Side-chain changes in a minibinder against a bacterial MBL fold metallo-hydrolase

Target, a bacterial MBL fold metallo-hydrolase or a domain of it: MTSAIRHLNCATMSPRLSMGGRFTPARLVAHCLLVEGDQGLTLVDTGFGTADLAEKRMGKAFIRVAGPSLDPAETAVSQVRSAGYDAGDVTDIVLTHLDLDHAGGLGDFPEARVHVFDDELAAATARSTLAEKNRYIPAQWAHGPRWIEHAVAGESWLGFEAVKVLSDDVLLVPLRGHTRGHCGVAVRRPSGGWFLHAGDSYFAHGEKETPPTCPRGLSVFQSVVQMDKAARHANAARVRALHAEHGPDSGTDEVVTVFSAHDAVEFDALADVTD

Starting binder, 67 residues: GEEEKLKAMFVVLKTMLATLIALKRDYILKYEASGSEENKKELFEDYEAKMDAVVDKAIRLIKEIQA

Predicted complex (target, then binder):
């Protein structure tokens, strides 16, 4: 039973080509969730971890272009401790995908079970294309995580394929396209309704609106890094439809609050929300 | 105007990203083909120099577009 949900920013980034916010947003985040349950803490995504900051595992090109703050206080483990817990209290991690800015904190929680979609772990392990060799950093999981792989088996959530991760309260929702096995993570709110952590299925808050908008720099970036163009666009449209039909302003009884991994406007609106 | 600046920024970003991807591809292929640890070190150093040059150029072009 989920008793509380906290929103964490586990990586601030200041893109060098932002043009004061005109081309890309001036500030990006790595939006993670800390979910308090009966059996322990669950972390949804991990941002950059302690070793990433110390060793600059993201690489010089990423640092120069994306402009990460590299602030130790922003690591998920630092924020877990600031909330009054130990790293060992995080019993489970649920990943949207294994890109470097989502899996970076895995090493800070070596005892956690790490839940991931089977197609994503397969892609990150194979790294069969040159783009995948660049986006996936095996050092982030060299400690040997306790992987728990998931696959869809006919269950659905509001018209999406889904699979239970821990309970009825936490689901992986395949939203392929950005990576081969990219998922959203649906978390049931104690106050009623759901959060959908949409990961990287979209990057800017305007993309979930009807009609959608996106800063040109983020549109270019998404098009360059996507692994499956058709799937990415289809799943972005499905998330947009979900937001229109079930969002906070929809009038529905089954409310879904959708946010993406990197949009600072969505994060700032949710940062002080504690369920 | 502002529209022309945004179009120029689009070209700079697209070109930089495409060039960085191509440089990394070339580096990986040469690294995997190499049988010498000394040659692998040279390949990495060459890759980093080229990557830095690409990023430096993109930053300069952005500054010029904004001027």
């Amino acid at each position: 039973m989920t008793s509380a949900i906290r929103h964490l920013n586990c990586a601030t980034m200041s893109p060098r080509l932002s043009m004061g916010g005109r081309f890309t947003p001036a500030r990006l985040v790595a939006h993670c969730l800390l979910v308090e349950g009966d059996q322990g803490l669950t972390l949804v995504d991990t941002g950059f971890g302690t070793a990433d900051l110390a060793e600059k595992r993201m690489g010089k090109a990423f640092i120069r272009v994306a402009g990460p703050s590299l602030d130790p206080a922003e690591t998920a483990v630092s924020q877990v401790r600031s909330a009054g817990y130990d790293a060992g209290d995080v019993t489970d991690i649920v990943l949207t995908h294994l890109d470097l800015d989502h899996a970076g904190g895995l090493g800070d929680f070596p005892e956690a079970r790490v839940h991931v979609f089977d197609d994503e772990l397969a892609a990150a392990t194979a790294r069969s294309t040159l783009a995948e060799k660049n986006r996936y950093i095996p050092a982030q999981w060299a400690h040997g995580p306790r992987w728990i792989e998931h696959a869809v088996a006919g269950e659905s959530w509001l018209g999406f394929e889904a699979v239970k991760v821990l309970s009825d309260d936490v689901l992986l929702v395949p939203l392929r396209g950005h990576t081969r096995g990219h998922c959203g993570v649906a978390v049931r709110r104690p106050s009623g309704g759901w959060f959908l952590h949409a990961g990287d299925s979209y990057f800017a808050h305007g993309e979930k609106e009807t009609p959608p908008t996106c800063p040109r720099g983020l549109s270019v970036f998404q098009s360059v890094v996507q692994m499956d163009k058709a799937a990415r666009h289809a799943n972005a449209a499905r998330v947009r439809a979900l937001h229109a039909e079930h969002g906070p302003d929809s009038g529905t009884d089954e409310v879904v609050t959708v946010f993406s991994a990197h949009d600072a406007v969505e994060f700032d609106a949710l940062a002080d929300v504690t369920d | 105007g502002e529209e022309e600046k945004l179009k120029a920024m689009f070209v700079v970003l697209k070109t930089m990203l495409a060039t960085l991807i191509a440089l990394k591809r070339d580096y990986i292929l040469k690294y995997e083909a190499s049988g010498s640890e000394e040659n692998k070190k040279e390949l990495f150093e060459d890759y980093e120099a080229k990557m830095d040059a690409v990023v430096d150029k993109a930053i300069r072009l952005i500054k010029e577009i904004q001027a």

The site lies on several helices and loops of the target. Its hydrophobic residues include Leu17, Met19, Phe23, Val65, Leu130, Val220, Phe221 and Val224. Alongside them are the polar Asn134 and the positively charged Arg16, Arg22, Lys60, Arg64, Lys133 and Arg216.

All structures and binding outcomes here come from prediction, and none from measurement. Each step makes one change to the current lead, the best design so far. At first this is the starting binder, which cannot be placed on the target with confidence.

Step 1. Lys24Thr, in helix 1 of the binder, is predicted to impair binding. A long, positively charged side chain gives way to a short, branched one that generally suits a helix less well. Neither design has a reliable pose, so contacts cannot explain the result. Lys24 stays.

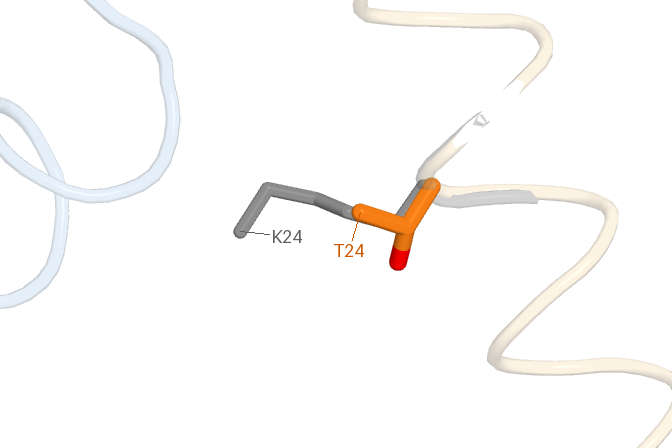
Lys24Thr, with the old binder laid onto the new pose, the old side chain gray and the new one orange; target residues, blue in close-ups, are too distant to appear here. Dashes in these pictures mark polar contacts in a single prediction; a bond that most other predictions lack is treated as absent in the text.

Step 2. Val55Asp, in helix 2, comes out behind in the prediction. The change puts a negative charge where a small hydrophobic group was. The loss of nonpolar surface may be the cost, although the binder's placement is uncertain with either residue. The starting binder remains the current lead.

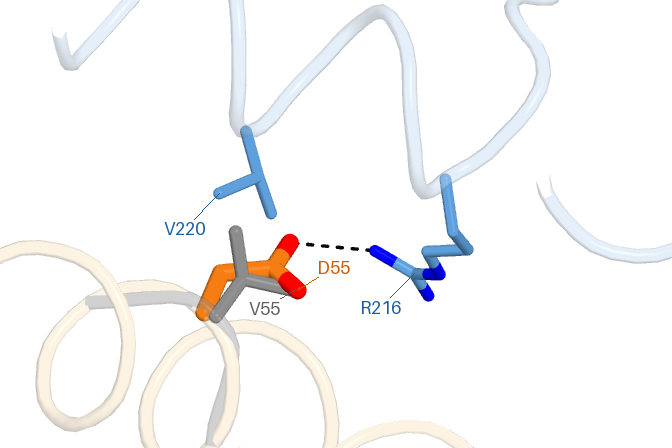
Val55Asp, with the old binder laid onto the new pose and target Arg216 and Val220 shown.

Step 3. Met16Val, in helix 1, is expected to reduce affinity. Both residues are hydrophobic, but valine is shorter, less flexible and less favorable in a helix. Without a dependable model of either complex, these possible causes cannot be separated, and Met16 is kept.

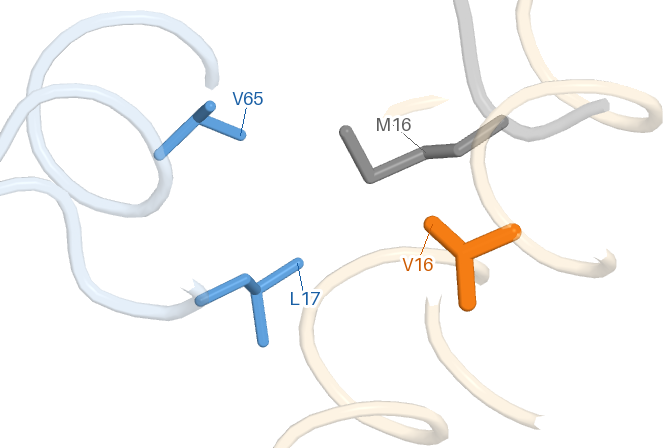
Met16Val with target Leu17 and Val65.

Step 4. Glu2Gln is predicted to be harmless, leaving the design about level with the current lead. It removes a negative charge at the beginning of helix 1 while preserving side-chain size. The pose remains unsettled, and the change is not carried forward.

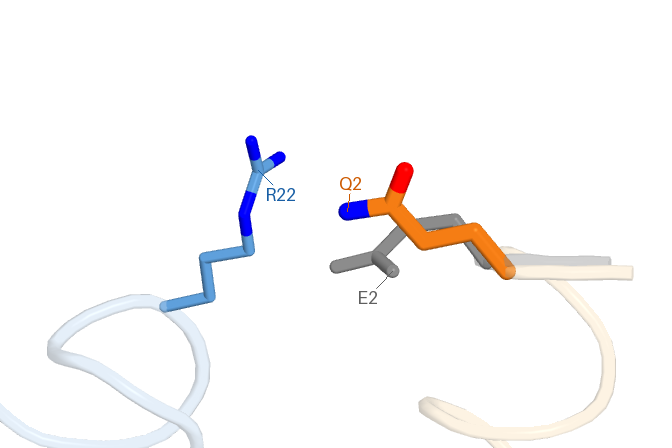
Glu2Gln with target Arg22.

Step 5. Asp52Glu, in helix 2, is predicted to be harmful. The charge is the same and the side chain is one methylene longer, which suggests that geometry matters at this position. No trustworthy contacts are available to test that reading. Asp52 stays.

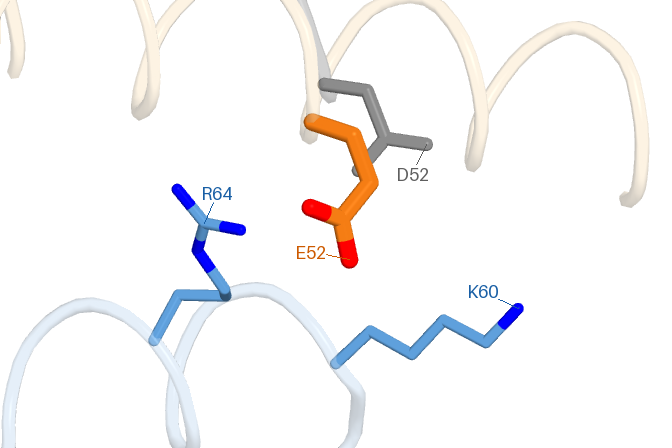
Asp52Glu with target Lys60 and Arg64.

Step 6. Leu13Phe, in helix 1, is predicted to improve binding. The binder now takes a well-defined pose, in which Phe13 rests against target Leu17 and Phe23. The larger aromatic ring probably fills this hydrophobic patch better than leucine does and helps hold the helix in place. This variant becomes the current lead.

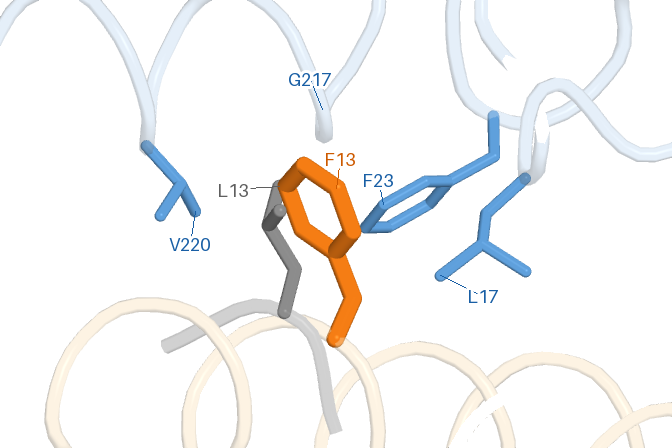
Leu13Phe with target Leu17, Phe23, Gly217 and Val220.

Step 7. Asp52Trp is expected to reduce affinity sharply. In the current lead, Asp52 lies against target Lys60, forms salt bridges with Lys60 and Arg64, and makes a backbone hydrogen bond to Arg64. Bulky, neutral tryptophan cannot supply those charge pairs, a likely reason why the variant has no reliable pose. The change is dropped.

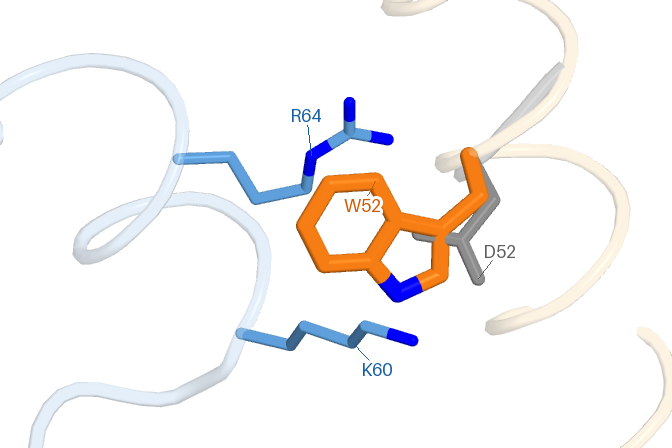
Asp52Trp laid onto the earlier design's pose, with target Lys60 and Arg64.

Step 8. Val55Lys comes out far behind in the prediction. Val55 sits against target Arg64, and with lysine in its place the binder's position becomes uncertain. Repulsion from the arginine may contribute, but aspartate also fared worse in step 2, so the broader inference is that a compact nonpolar residue fits better than a charge of either sign. Val55 is retained.

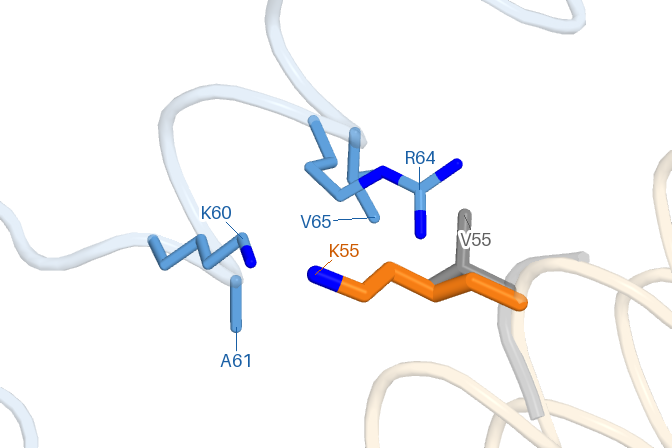
Val55Lys laid onto the earlier design's pose, with target Lys60, Ala61, Arg64 and Val65.

Step 9. Asp52His is predicted to impair binding severely. Histidine is mostly neutral and cannot replace the salt bridges to target Lys60 and Arg64, and confidence in the pose is again lost. Together with the glutamate and tryptophan variants, this suggests that the position needs both a negative charge and a short reach. Asp52 remains.

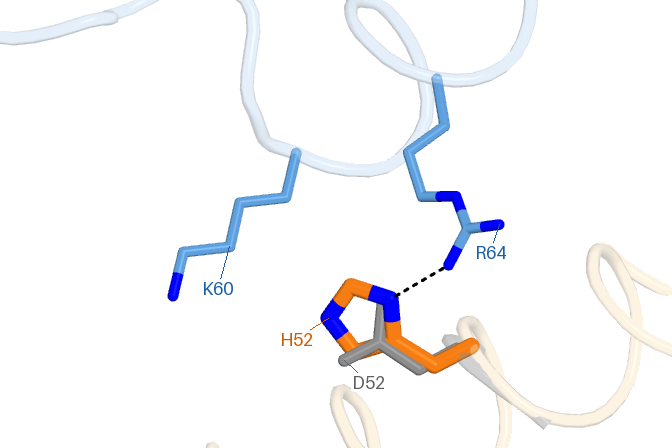
Asp52His with target Lys60 and Arg64.

Step 10. Glu48Gln, in helix 2, is predicted to be very harmful. Glu48 only grazes target Lys60, yet its neutral counterpart leaves the binder without a settled position. So slight a contact does not explain so large an effect, although longer-range attraction to the basic site may play a part. The current lead is unchanged.

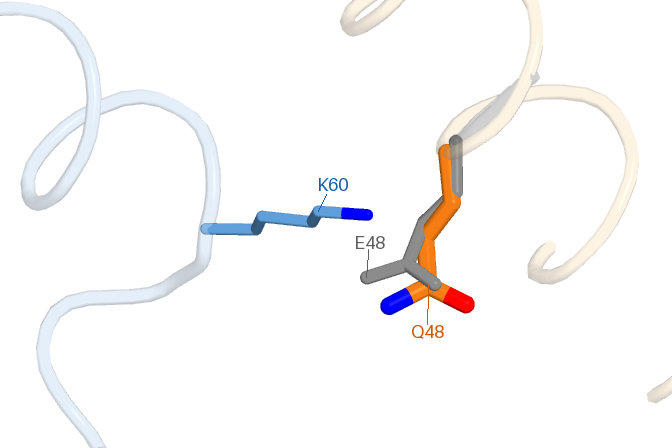
Glu48Gln laid onto the earlier design's pose, with target Lys60.

Step 11. With Glu32Lys, late in helix 1, the design falls far behind in the prediction. Glu32 lies along target Lys133 and forms a salt bridge with it, whereas the variant cannot be placed reliably. Reversing the charge presumably turns an attraction into a repulsion. Glu32 is kept.

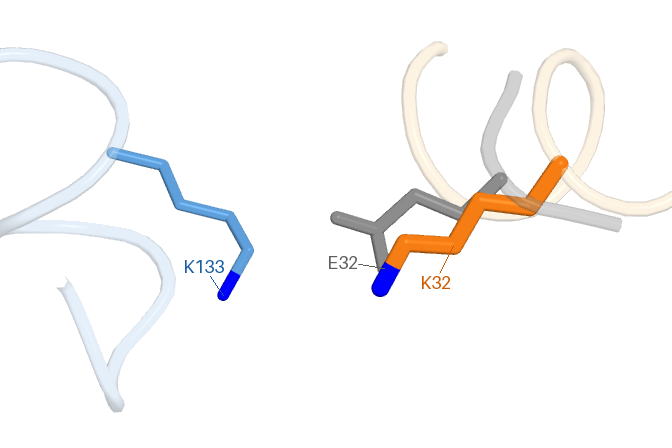
Glu32Lys with target Lys133.

Step 12. Ile59Val, in helix 2, is expected to reduce affinity. Both side chains press against target Arg16, so the contact itself survives. Valine has one carbon fewer and may cover less of the arginine's aliphatic stem, but the contacts alone do not show this. Ile59 stays.

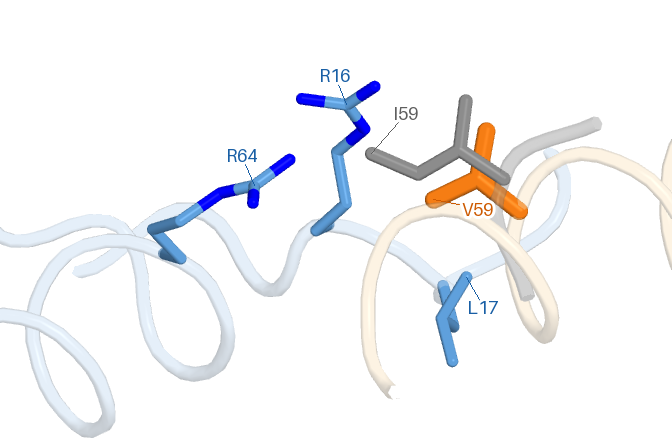
Ile59Val with target Arg16, Leu17 and Arg64.

Step 13. Ala18Leu, in helix 1, is expected to enhance affinity greatly. Alanine makes no consistent contact with the target, while leucine reaches target Val224. New packing also appears along the helix: binder Met9 meets target Phe23, binder Leu17 meets target Phe221, and binder Ile28 meets target Asn134. The larger hydrophobic side chain may therefore help seat the whole helix. The variant, carrying Leu13Phe + Ala18Leu, becomes the current lead.

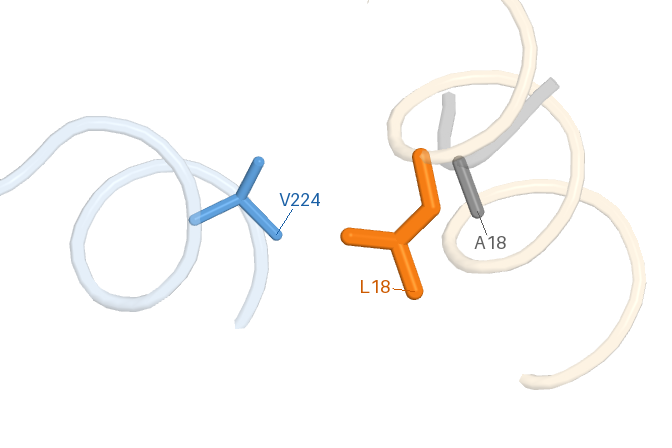
Ala18Leu with target Val224.

Step 14. Met51Phe, in helix 2, is predicted to impair binding markedly. Met51 fits against target Lys60 and Ala61, and with phenylalanine the complex is no longer well defined. Since both residues are hydrophobic, shape is the probable cause: a rigid ring may not fit where a flexible chain does. The change is discarded.

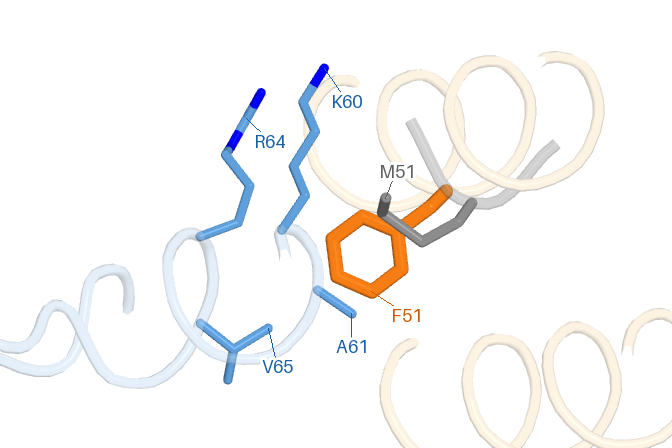
Met51Phe with target Lys60, Ala61, Arg64 and Val65.

Step 15. Glu32Ala is predicted to be strongly harmful. The packing and salt bridge with target Lys133 disappear, and alanine finds no lasting contact of its own. Unlike the lysine of step 11, alanine adds no repulsion, which implies that losing the glutamate is costly in itself. Glu32 is retained.

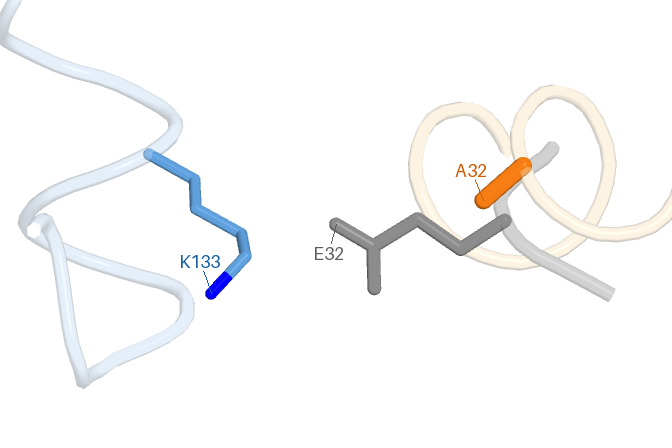
Glu32Ala with target Lys133.

Step 16. Leu17Trp, in helix 1 of the binder, comes out far behind in the prediction. The leucine nestles against target Phe221 and Val224, whereas the tryptophan variant has no dependable pose. The indole ring is probably too large for a space that leucine already fills. The current lead stands.

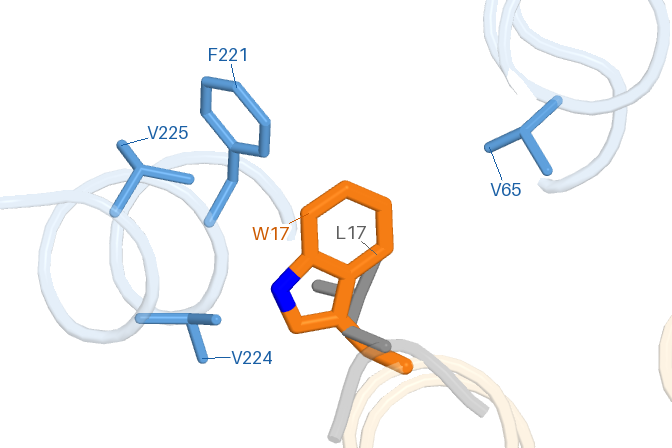
Binder Leu17Trp with target Val65, Phe221, Val224 and Val225.

Step 17. Phe10Glu, in helix 1, is predicted to be helpful and is carried forward. Like phenylalanine, glutamate touches target Phe23 and Val220, and it adds packing and a salt bridge with target Arg216. This charge pair at the edge of the hydrophobic patch plausibly accounts for the gain, though other contacts shift too. Binder Phe13 reaches target Phe221, binder Ile21 gains a backbone hydrogen bond to target Asn134, and binder Lys24 moves its hydrogen bond with Asn134 to that residue's backbone. Binder Leu18 and Ile28 lose their packing against target Val224 and Asn134, respectively.

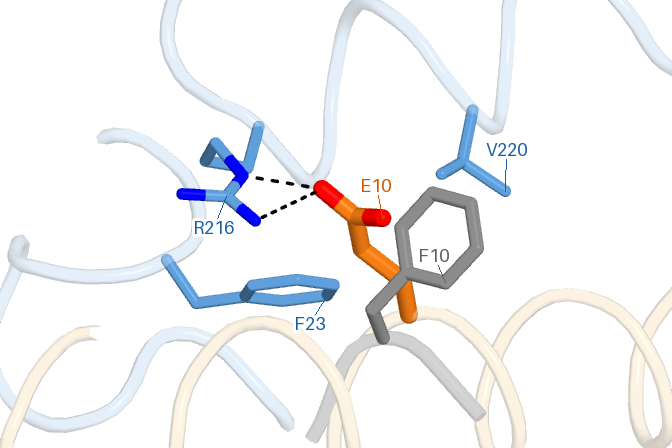
Phe10Glu with target Phe23, Arg216 and Val220.

The best design overall is Phe10Glu + Leu13Phe + Ala18Leu. It comes out far ahead of the starting binder in the prediction, and its interface is modelled with confidence.

Final binder: GEEEKLKAMEVVFKTMLLTLIALKRDYILKYEASGSEENKKELFEDYEAKMDAVVDKAIRLIKEIQA

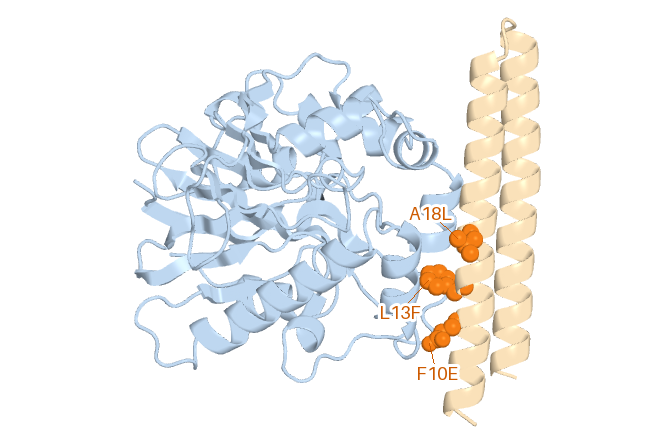
The whole final complex, with the target pale blue, the binder pale orange and the side chains changed by Phe10Glu + Leu13Phe + Ala18Leu as orange spheres.

Against this target, the predictions favor a hydrophobic face on helix 1 with closely matched side-chain sizes. At its center is an aromatic residue, binder Phe13, which contacts target Leu17, Phe23, Gly217, Val220 and Phe221. Binder Leu6, Met9, Met16 and Leu17 extend that face. Leucine is much preferred to alanine at binder position 18, although its contact with target Val224 is absent from the final model, so its benefit may be indirect. On helix 2, the flexible Met51 and the branched Val55 and Ile59 are the favored partners for target Lys60, Arg64 and Arg16, respectively.

Around this core, the predictions favor acidic residues facing the target's basic ones: Glu10 for target Arg216, Glu32 for target Lys133, and the short Asp52 for target Lys60 and Arg64. Binder Glu48 is also favored despite its marginal contact. Binder Glu2, Glu3 and Asp56 form further salt bridges in the final model, though neutralizing Glu2 makes little difference in the starting binder and the other two are untested.

The predictions disfavor removing the negative charge at binder positions 32, 48 or 52, lengthening Asp52, and placing a charge at position 55. They also disfavor large rings at positions 17 and 51, and the shorter side chains tried at positions 16, 24 and 59.